Researcher: The target is a ubiquitin-like protein from a bilaterian animal, possibly a single domain of it, and the binder is a nanobody.

Target: MSSSVPADMINLRLILVSGKTKEFLYSPNDSAADIAKHVYDNWPMDWEEEQVSSPNILRLIYQGRFLHGNVTLGALKLPLGKTTVMHLVARETLPEPNSQGQRNREKTGESNCCVIL

Starting nanobody: QVQLQESGGGLVQPGGSLRLSCAASGSISSFELVGWYRQPPGKQREWVATILRNGVILYADSVKGRFAISRDNAKNTVYLQMNDLKPEDTAVYYCNALTGYELSWGQGTQVTVSS

This is the structural model for those sequences.
């Protein structure tokens, strides 16, 4: 009864902080931003209480880290024809100071953006 | 800024058990999720288990039935009970938490399962 995942696609099982889950099919070429937009545009009926105001606040968590919007599923080397679990959360960005600081902070800033794992 | 500290790792024989702890500097009852991850030698970090604020628990297929996540809100600690350990469970284990605006990570604890 469980449908098989097409051999050239990736099945994402998305988990909300409410515990609700839904599965969506994507290609390796789909980016995290594409997926957020797609989920927003195809919001499940049983997720009504979790509805968000914009796709821009949706974030995917994979392997415990937020995915940058431009990262594709293929770049993550996810197995084709299989299910991968990710968390989907709504995360409002705090207002940044009016500047190009987001870019500078991510590149070379002294805001403690350098993380050593 | 929430600080997380893992503990409880060690060397254990196959089939053995360990309990990991993830102690938090803030109230864990307010965290949206707490997750356990592991990084095996030479491999990418992988998801192990999650406990959500409402108590819903999820496990990766590879550990389902052998691992149990739990929490003690009074001690601000999340636990990972690991039973029937196998050599492939060898990894550095990390906890993380979503605390509103950010994911916070612990520094990790080493688990080694050697035959």
């Amino acid at each position: 009864m469980s449908s098989s995942v097409p051999a050239d696609m990736i099945n994402l099982r998305l988990i909300l902080v409410s515990g609700k889950t839904k599965e969506f099919l994507y290609s390796p070429n789909d980016s995290a931003a594409d997926i957020a937009k797609h989920v927003y545009d195809n919001w499940p009926m049983d997720w009504e209480e979790e509805q968000v105001s914009s796709p821009n606040i949706l974030r995917l968590i994979y392997q415990g880290r937020f995915l940058h919007g431009n990262v594709t599923l293929g770049a993550l080397k996810l197995p084709l024809g299989k299910t991968t679990v990710m968390h989907l959360v709504a995360r409002e960005t705090l207002p940044e100071p009016n500047s190009q600081g987001q870019r500078n902070r991510e590149k070379t800033g002294e805001s403690n953006c350098c993380v050593i794992l | 800024q929430v600080q997380l500290q893992e503990s409880g790792g060690g060397l254990v024989q196959p089939g053995g058990s360990l309990r990991l702890s993830c102690a938090a500097s803030g109230s864990i009852s307010s965290f949206e999720l707490v997750g356990w991850y592991r990084q095996p030698p030479g491999k990418q970090r992988e998801w192990v288990a999650t406990i959500l604020r409402n108590g819903v628990i999820l496990y990766a297929d590879s550990v389902k039935g052998r691992f149990a996540i739990s929490r003690d809100n009074a001690k601000n600690t999340v636990y990972l009970q690991m039973n029937d350990l196998k050599p492939e469970d060898t990894a550095v284990y990390y906890c993380n938490a979503l605390t509103g605006y950010e994911l916070s990570w612990g520094q990790g604890t080493q688990v080694t399962v050697s035959s």

What is the site like?

Modeller: It spans beta strands and nearby loops, with hydrophobic side chains such as I15, V17, F66 and V89 alongside H87, R91 and E92. Numbering is sequential along each chain, without an antibody scheme. All structures and outcomes here come from computation, and none is confirmed by experiment.

Researcher: What does L to Q at position 52, in the nanobody's CDR2, do?

Modeller: The mutant is predicted to bind much more weakly. L52 rests against target V17, while Q52 yields no reliable pose. A polar amide probably suits that hydrophobic neighbor poorly.

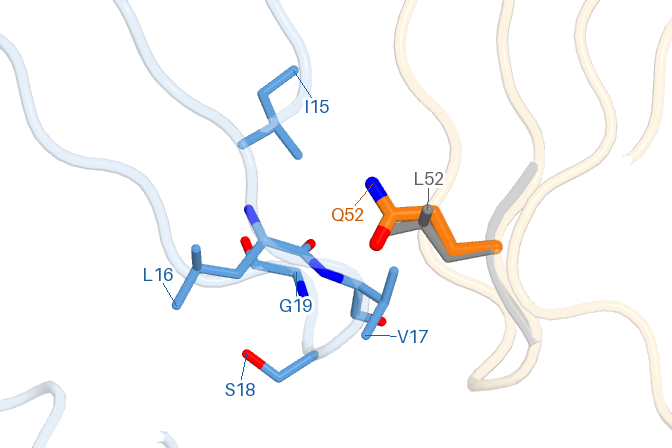
L to Q at position 52, overlaid on the earlier pose near V17, with the old side chain gray, the new one orange and target residues blue. Throughout, dashed lines are the polar contacts of just the one model drawn; the discussion ignores those that don't recur across predictions.

Researcher: And F to L at position 31, in CDR1, with L to Y at position 52?

Modeller: That is far inferior by the score. Neither residue at 31 touches the target consistently. Y52 reaches target I15 and V17 and hydrogen-bonds to H87, but the pose shifts and binder L33 leaves H87. The ring may be too bulky, though neither change is isolated.

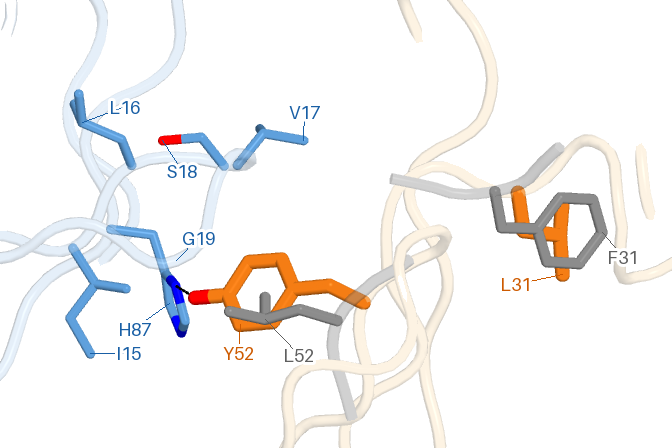
F to L at position 31 and L to Y at position 52, with target I15, V17 and H87.

Researcher: In CDR3, what about L to Y at position 98 with Y to F at position 101?

Modeller: Predicted binding is about the same, so the starting sequence remains the working design. In a shifted pose, Y98 adds target I61 to leucine's partners, F66 and V89. F101 trades packing on target L94 for a backbone hydrogen bond to R91.

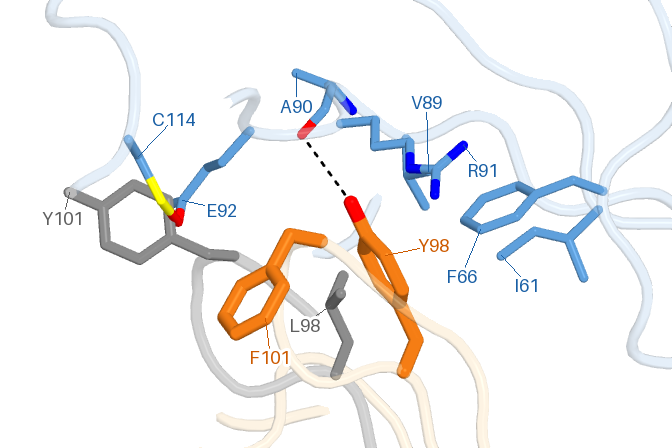
L to Y at position 98 and Y to F at position 101, with target I61, F66, V89 and R91.

Researcher: How does L to W at position 33, in CDR1, fare?

Modeller: It is computed to be unfavorable. W33 keeps target H87 and adds I61, but binder Y37 and N96 lose their hydrogen bonds to the backbone of target G64. The large ring may prop that part of the interface open.

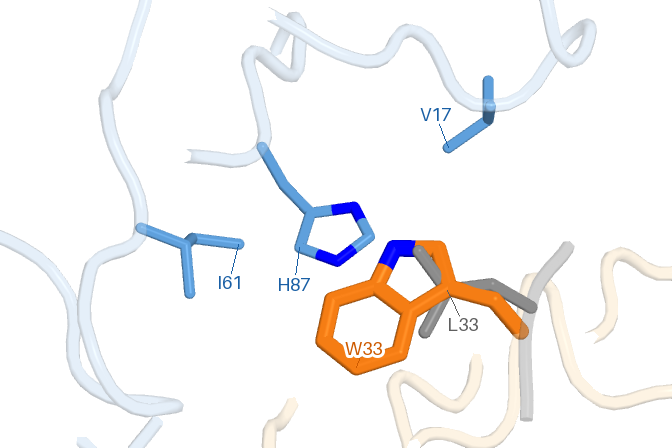
L to W at position 33, with target I61 and H87.

Researcher: What about L to K at position 98?

Modeller: Weaker binding is predicted. K98 still lies against target F66 and V89, so lost contacts do not explain it. Placing a charge on that nonpolar patch is a plausible cost.

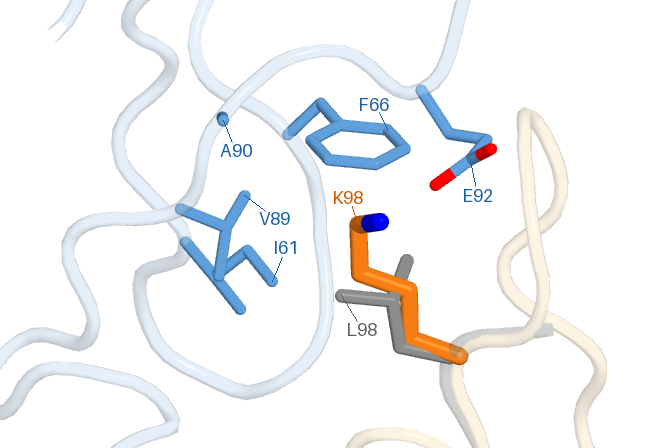
L to K at position 98, with the old binder overlaid on the new pose near target F66 and V89.

Researcher: Suppose L to Q at position 52 comes with Y to L at position 101?

Modeller: The pair is computed to be highly unfavorable. No dependable pose remains to compare with the old contacts on target V17 and L94. Q52 does this alone, so we learn little about L101.

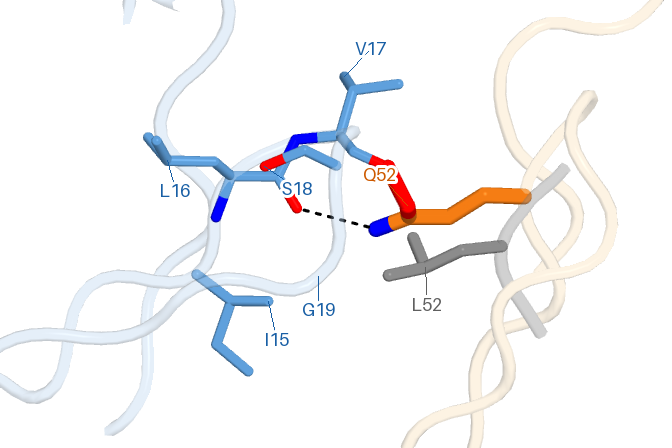
L to Q at position 52, beside target I15 through G19.

Researcher: And N to A at position 54, in CDR2?

Modeller: This mutant is inferior by the score. N54 hydrogen-bonds to the backbone of target S18, which alanine's methyl group cannot do, and L33 also loses target H87. That bond may help seat the nanobody.

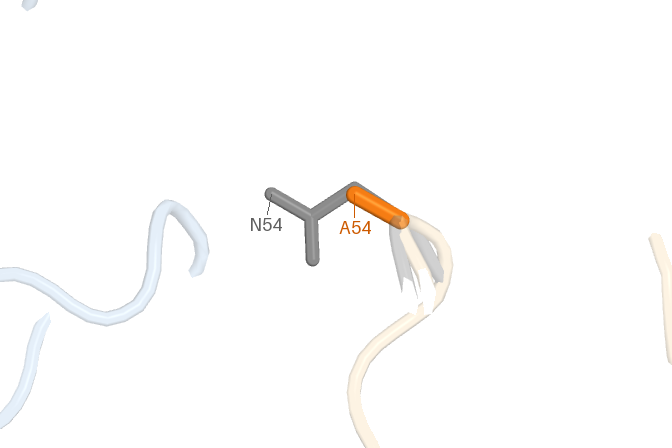
N to A at position 54, with the old binder overlaid on the new pose and no target residue near enough to draw.

Researcher: What about E to D at position 32, in CDR1, with L to R at position 52?

Modeller: Binding is predicted to be far weaker. Both original residues touch target V17, and the mutant has no trustworthy placement. Arginine's charge probably suits valine badly, but D32 could contribute.

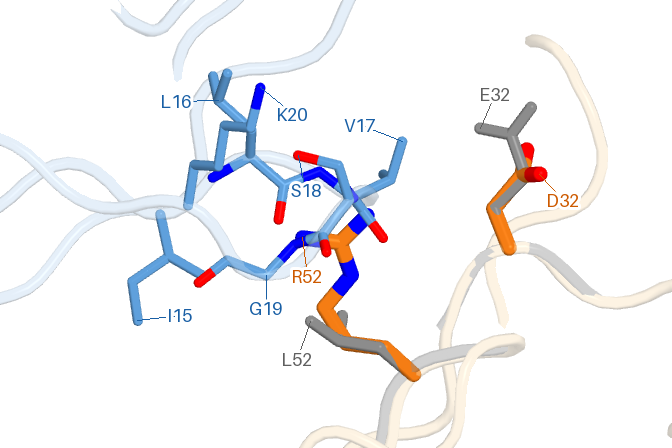
E to D at position 32 and L to R at position 52, overlaid on the earlier pose near target V17.

Researcher: How about E to L at position 32 with Y to E at position 101?

Modeller: This mutant is predicted to bind more tightly and becomes the working design. L32 keeps the contact with target V17, now without a charge. E101 leaves target L94 for R91 and E92, hydrogen-bonding to the E92 backbone. Either change, or both, could be responsible.

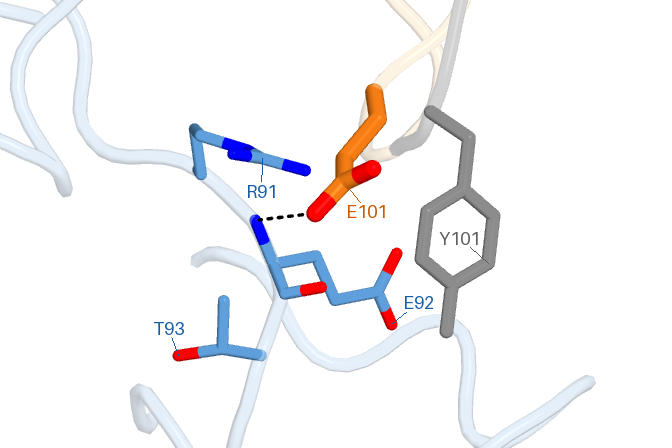
Y to E at position 101, with the old binder overlaid on the new pose near target R91, E92 and T93.

Researcher: From there, what does L to T at position 32 do?

Modeller: It is superior by the score, so T32 joins the working design. Both residues touch target V17, leaving the gain unexplained by contacts. A smaller, partly polar side chain may simply fit better.

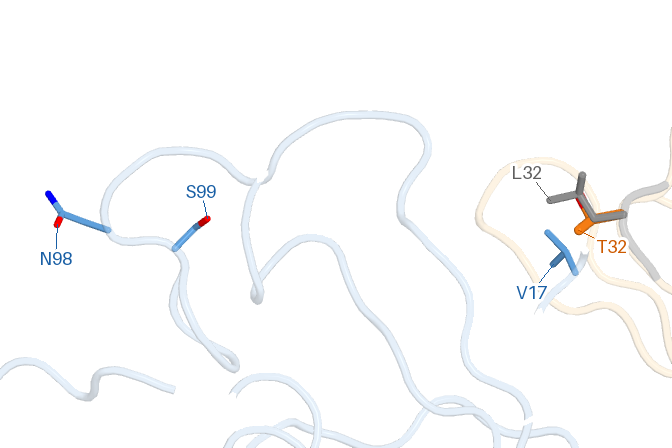
L to T at position 32, with target V17, N98 and S99.

Researcher: And L to Y at position 52 with G to E at position 100, in CDR3?

Modeller: The computed effect is strongly unfavorable. L52 sits on target V17 and G100 only grazes target E92, but the mutant cannot be placed reliably. Tyrosine's bulk or repulsion between the glutamates might be responsible.

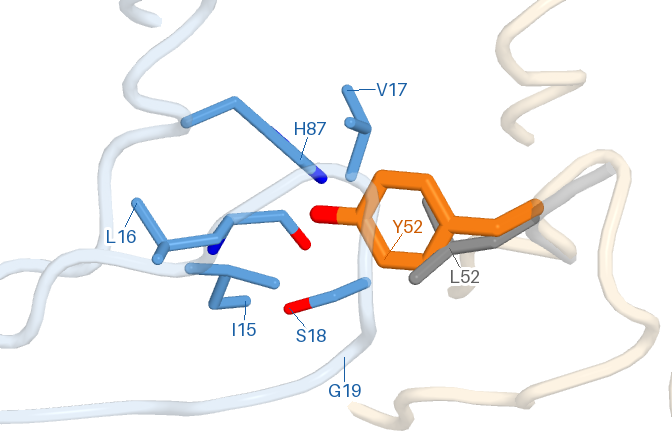
L to Y at position 52, overlaid on the earlier pose near target V17 and H87.

Researcher: What of L to R at position 52 with G to N at position 100?

Modeller: It is predicted to bind far more weakly, and its pose is too uncertain to show contacts. Target V17 loses its leucine partner again, which makes R52 the likelier cause without excluding N100.

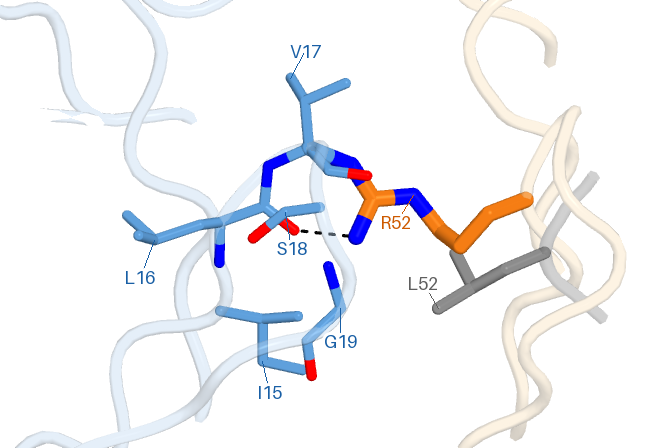
L to R at position 52, beside target I15 through G19.

Researcher: What happens with L to R at position 58, in CDR2, and L to I at position 103, in CDR3?

Modeller: Together they are computed to be favorable, and both enter the working design. R58 keeps leucine's contact with target I15 and adds a hydrogen bond to the G19 backbone, as its long chain and polar tip allow. I103 retains target I61, R65 and F66. In the framework, W47 gains a backbone hydrogen bond to target Q63, while W105 loses its bond to G64. Neither change can be credited alone.

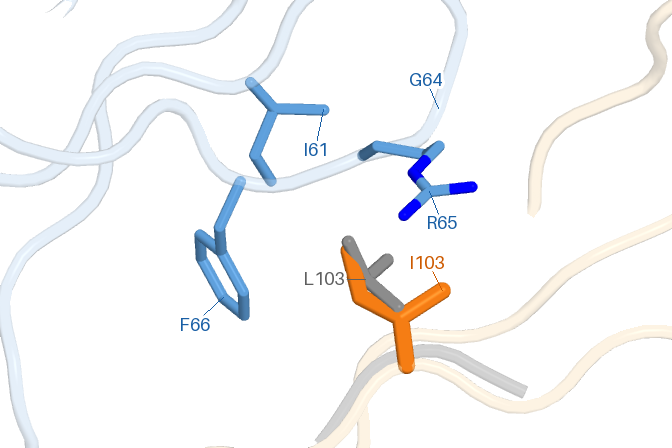
L to I at position 103, with target I61, G64, R65 and F66.

Researcher: What does N to M at position 54 do?

Modeller: Much weaker binding is predicted. Methionine makes no lasting contact in place of the bond to target S18, the pose shifts, and L33 comes off target H87. As with alanine, losing the amide seems costly.

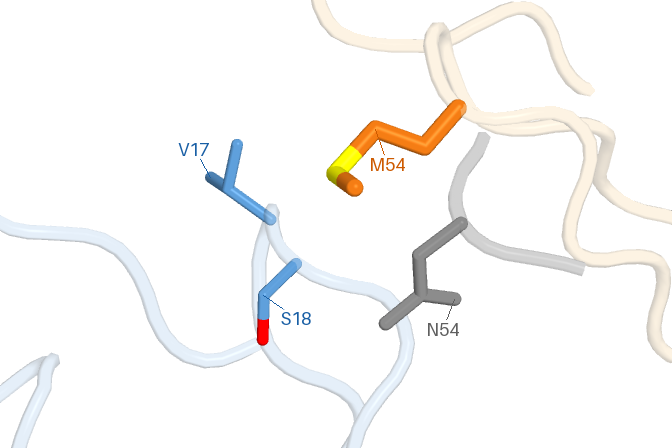
N to M at position 54, with target V17 and S18.

Researcher: And T to V at position 50, in CDR2, with R to K at position 58?

Modeller: By the score, this is greatly inferior. V50 touches target H87 but lacks threonine's hydroxyl to hydrogen-bond with it. K58 keeps the bond to target G19 but leaves I15. L33 loses H87 and W47 its bond to Q63; new interactions, including a salt bridge from binder R53 to target E92, apparently cannot compensate. The two changes' effects cannot be separated.

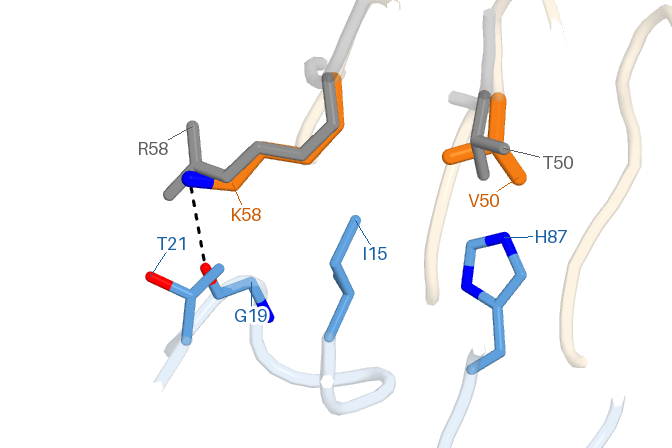
T to V at position 50 and R to K at position 58, with target I15, G19 and H87.

Researcher: How about N to E at position 54 with L to F at position 98?

Modeller: That pair is computed to be very unfavorable. F98 preserves the contacts with target F66 and V89, whereas E54 loses the bond to S18. Glutamate lacks asparagine's hydrogen-bond donor, and the other mutants at 54 point to this as the likelier cause.

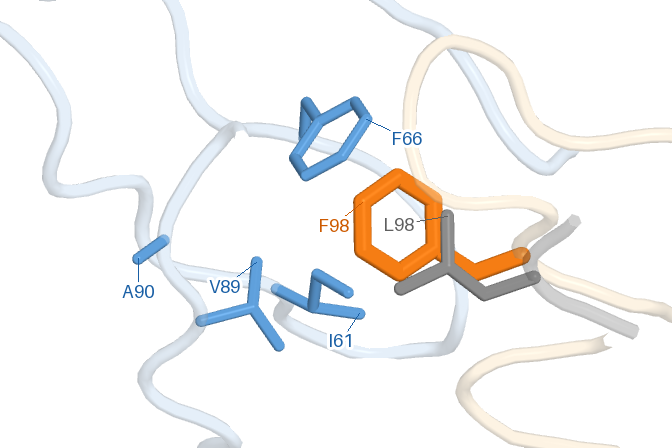
L to F at position 98, with target I61, F66 and V89.

Researcher: Which design is best overall?

Modeller: The working design carrying T32, R58, E101 and I103, which has a confidently modelled interface and is predicted to bind far more tightly than the start.

Its sequence: QVQLQESGGGLVQPGGSLRLSCAASGSISSFTLVGWYRQPPGKQREWVATILRNGVIRYADSVKGRFAISRDNAKNTVYLQMNDLKPEDTAVYYCNALTGEEISWGQGTQVTVSS

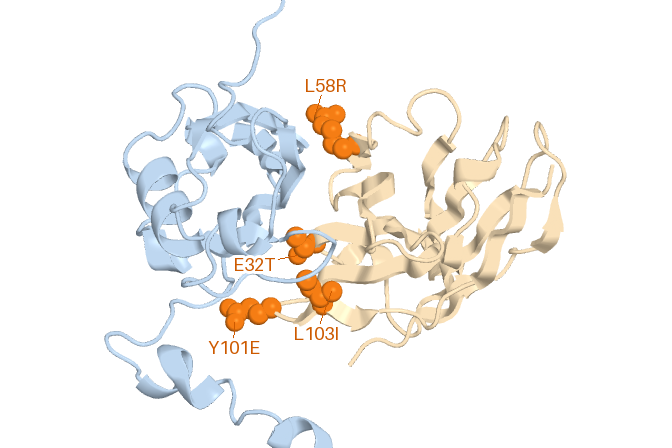
The final complex, with the target pale blue, the binder pale orange and side chains differing from the start as orange spheres.

Researcher: What does this target want from a binder?

Modeller: The predictions favor leucine at 52 and threonine at 32 against target V17, and asparagine at 54 bonding to the S18 backbone. They favor L33 and T50 at target H87, and hydrophobic side chains at 98 and 103 around F66. R58 and E101, which reach target backbone, appear helpful, though each arrives with another change. Binder Y37 and N96 hold the target's G64 backbone and look worth preserving. The predictions argue against polar, charged or bulky replacements at 52, tryptophan at 33, lysine at 98, and giving up the amide at 54.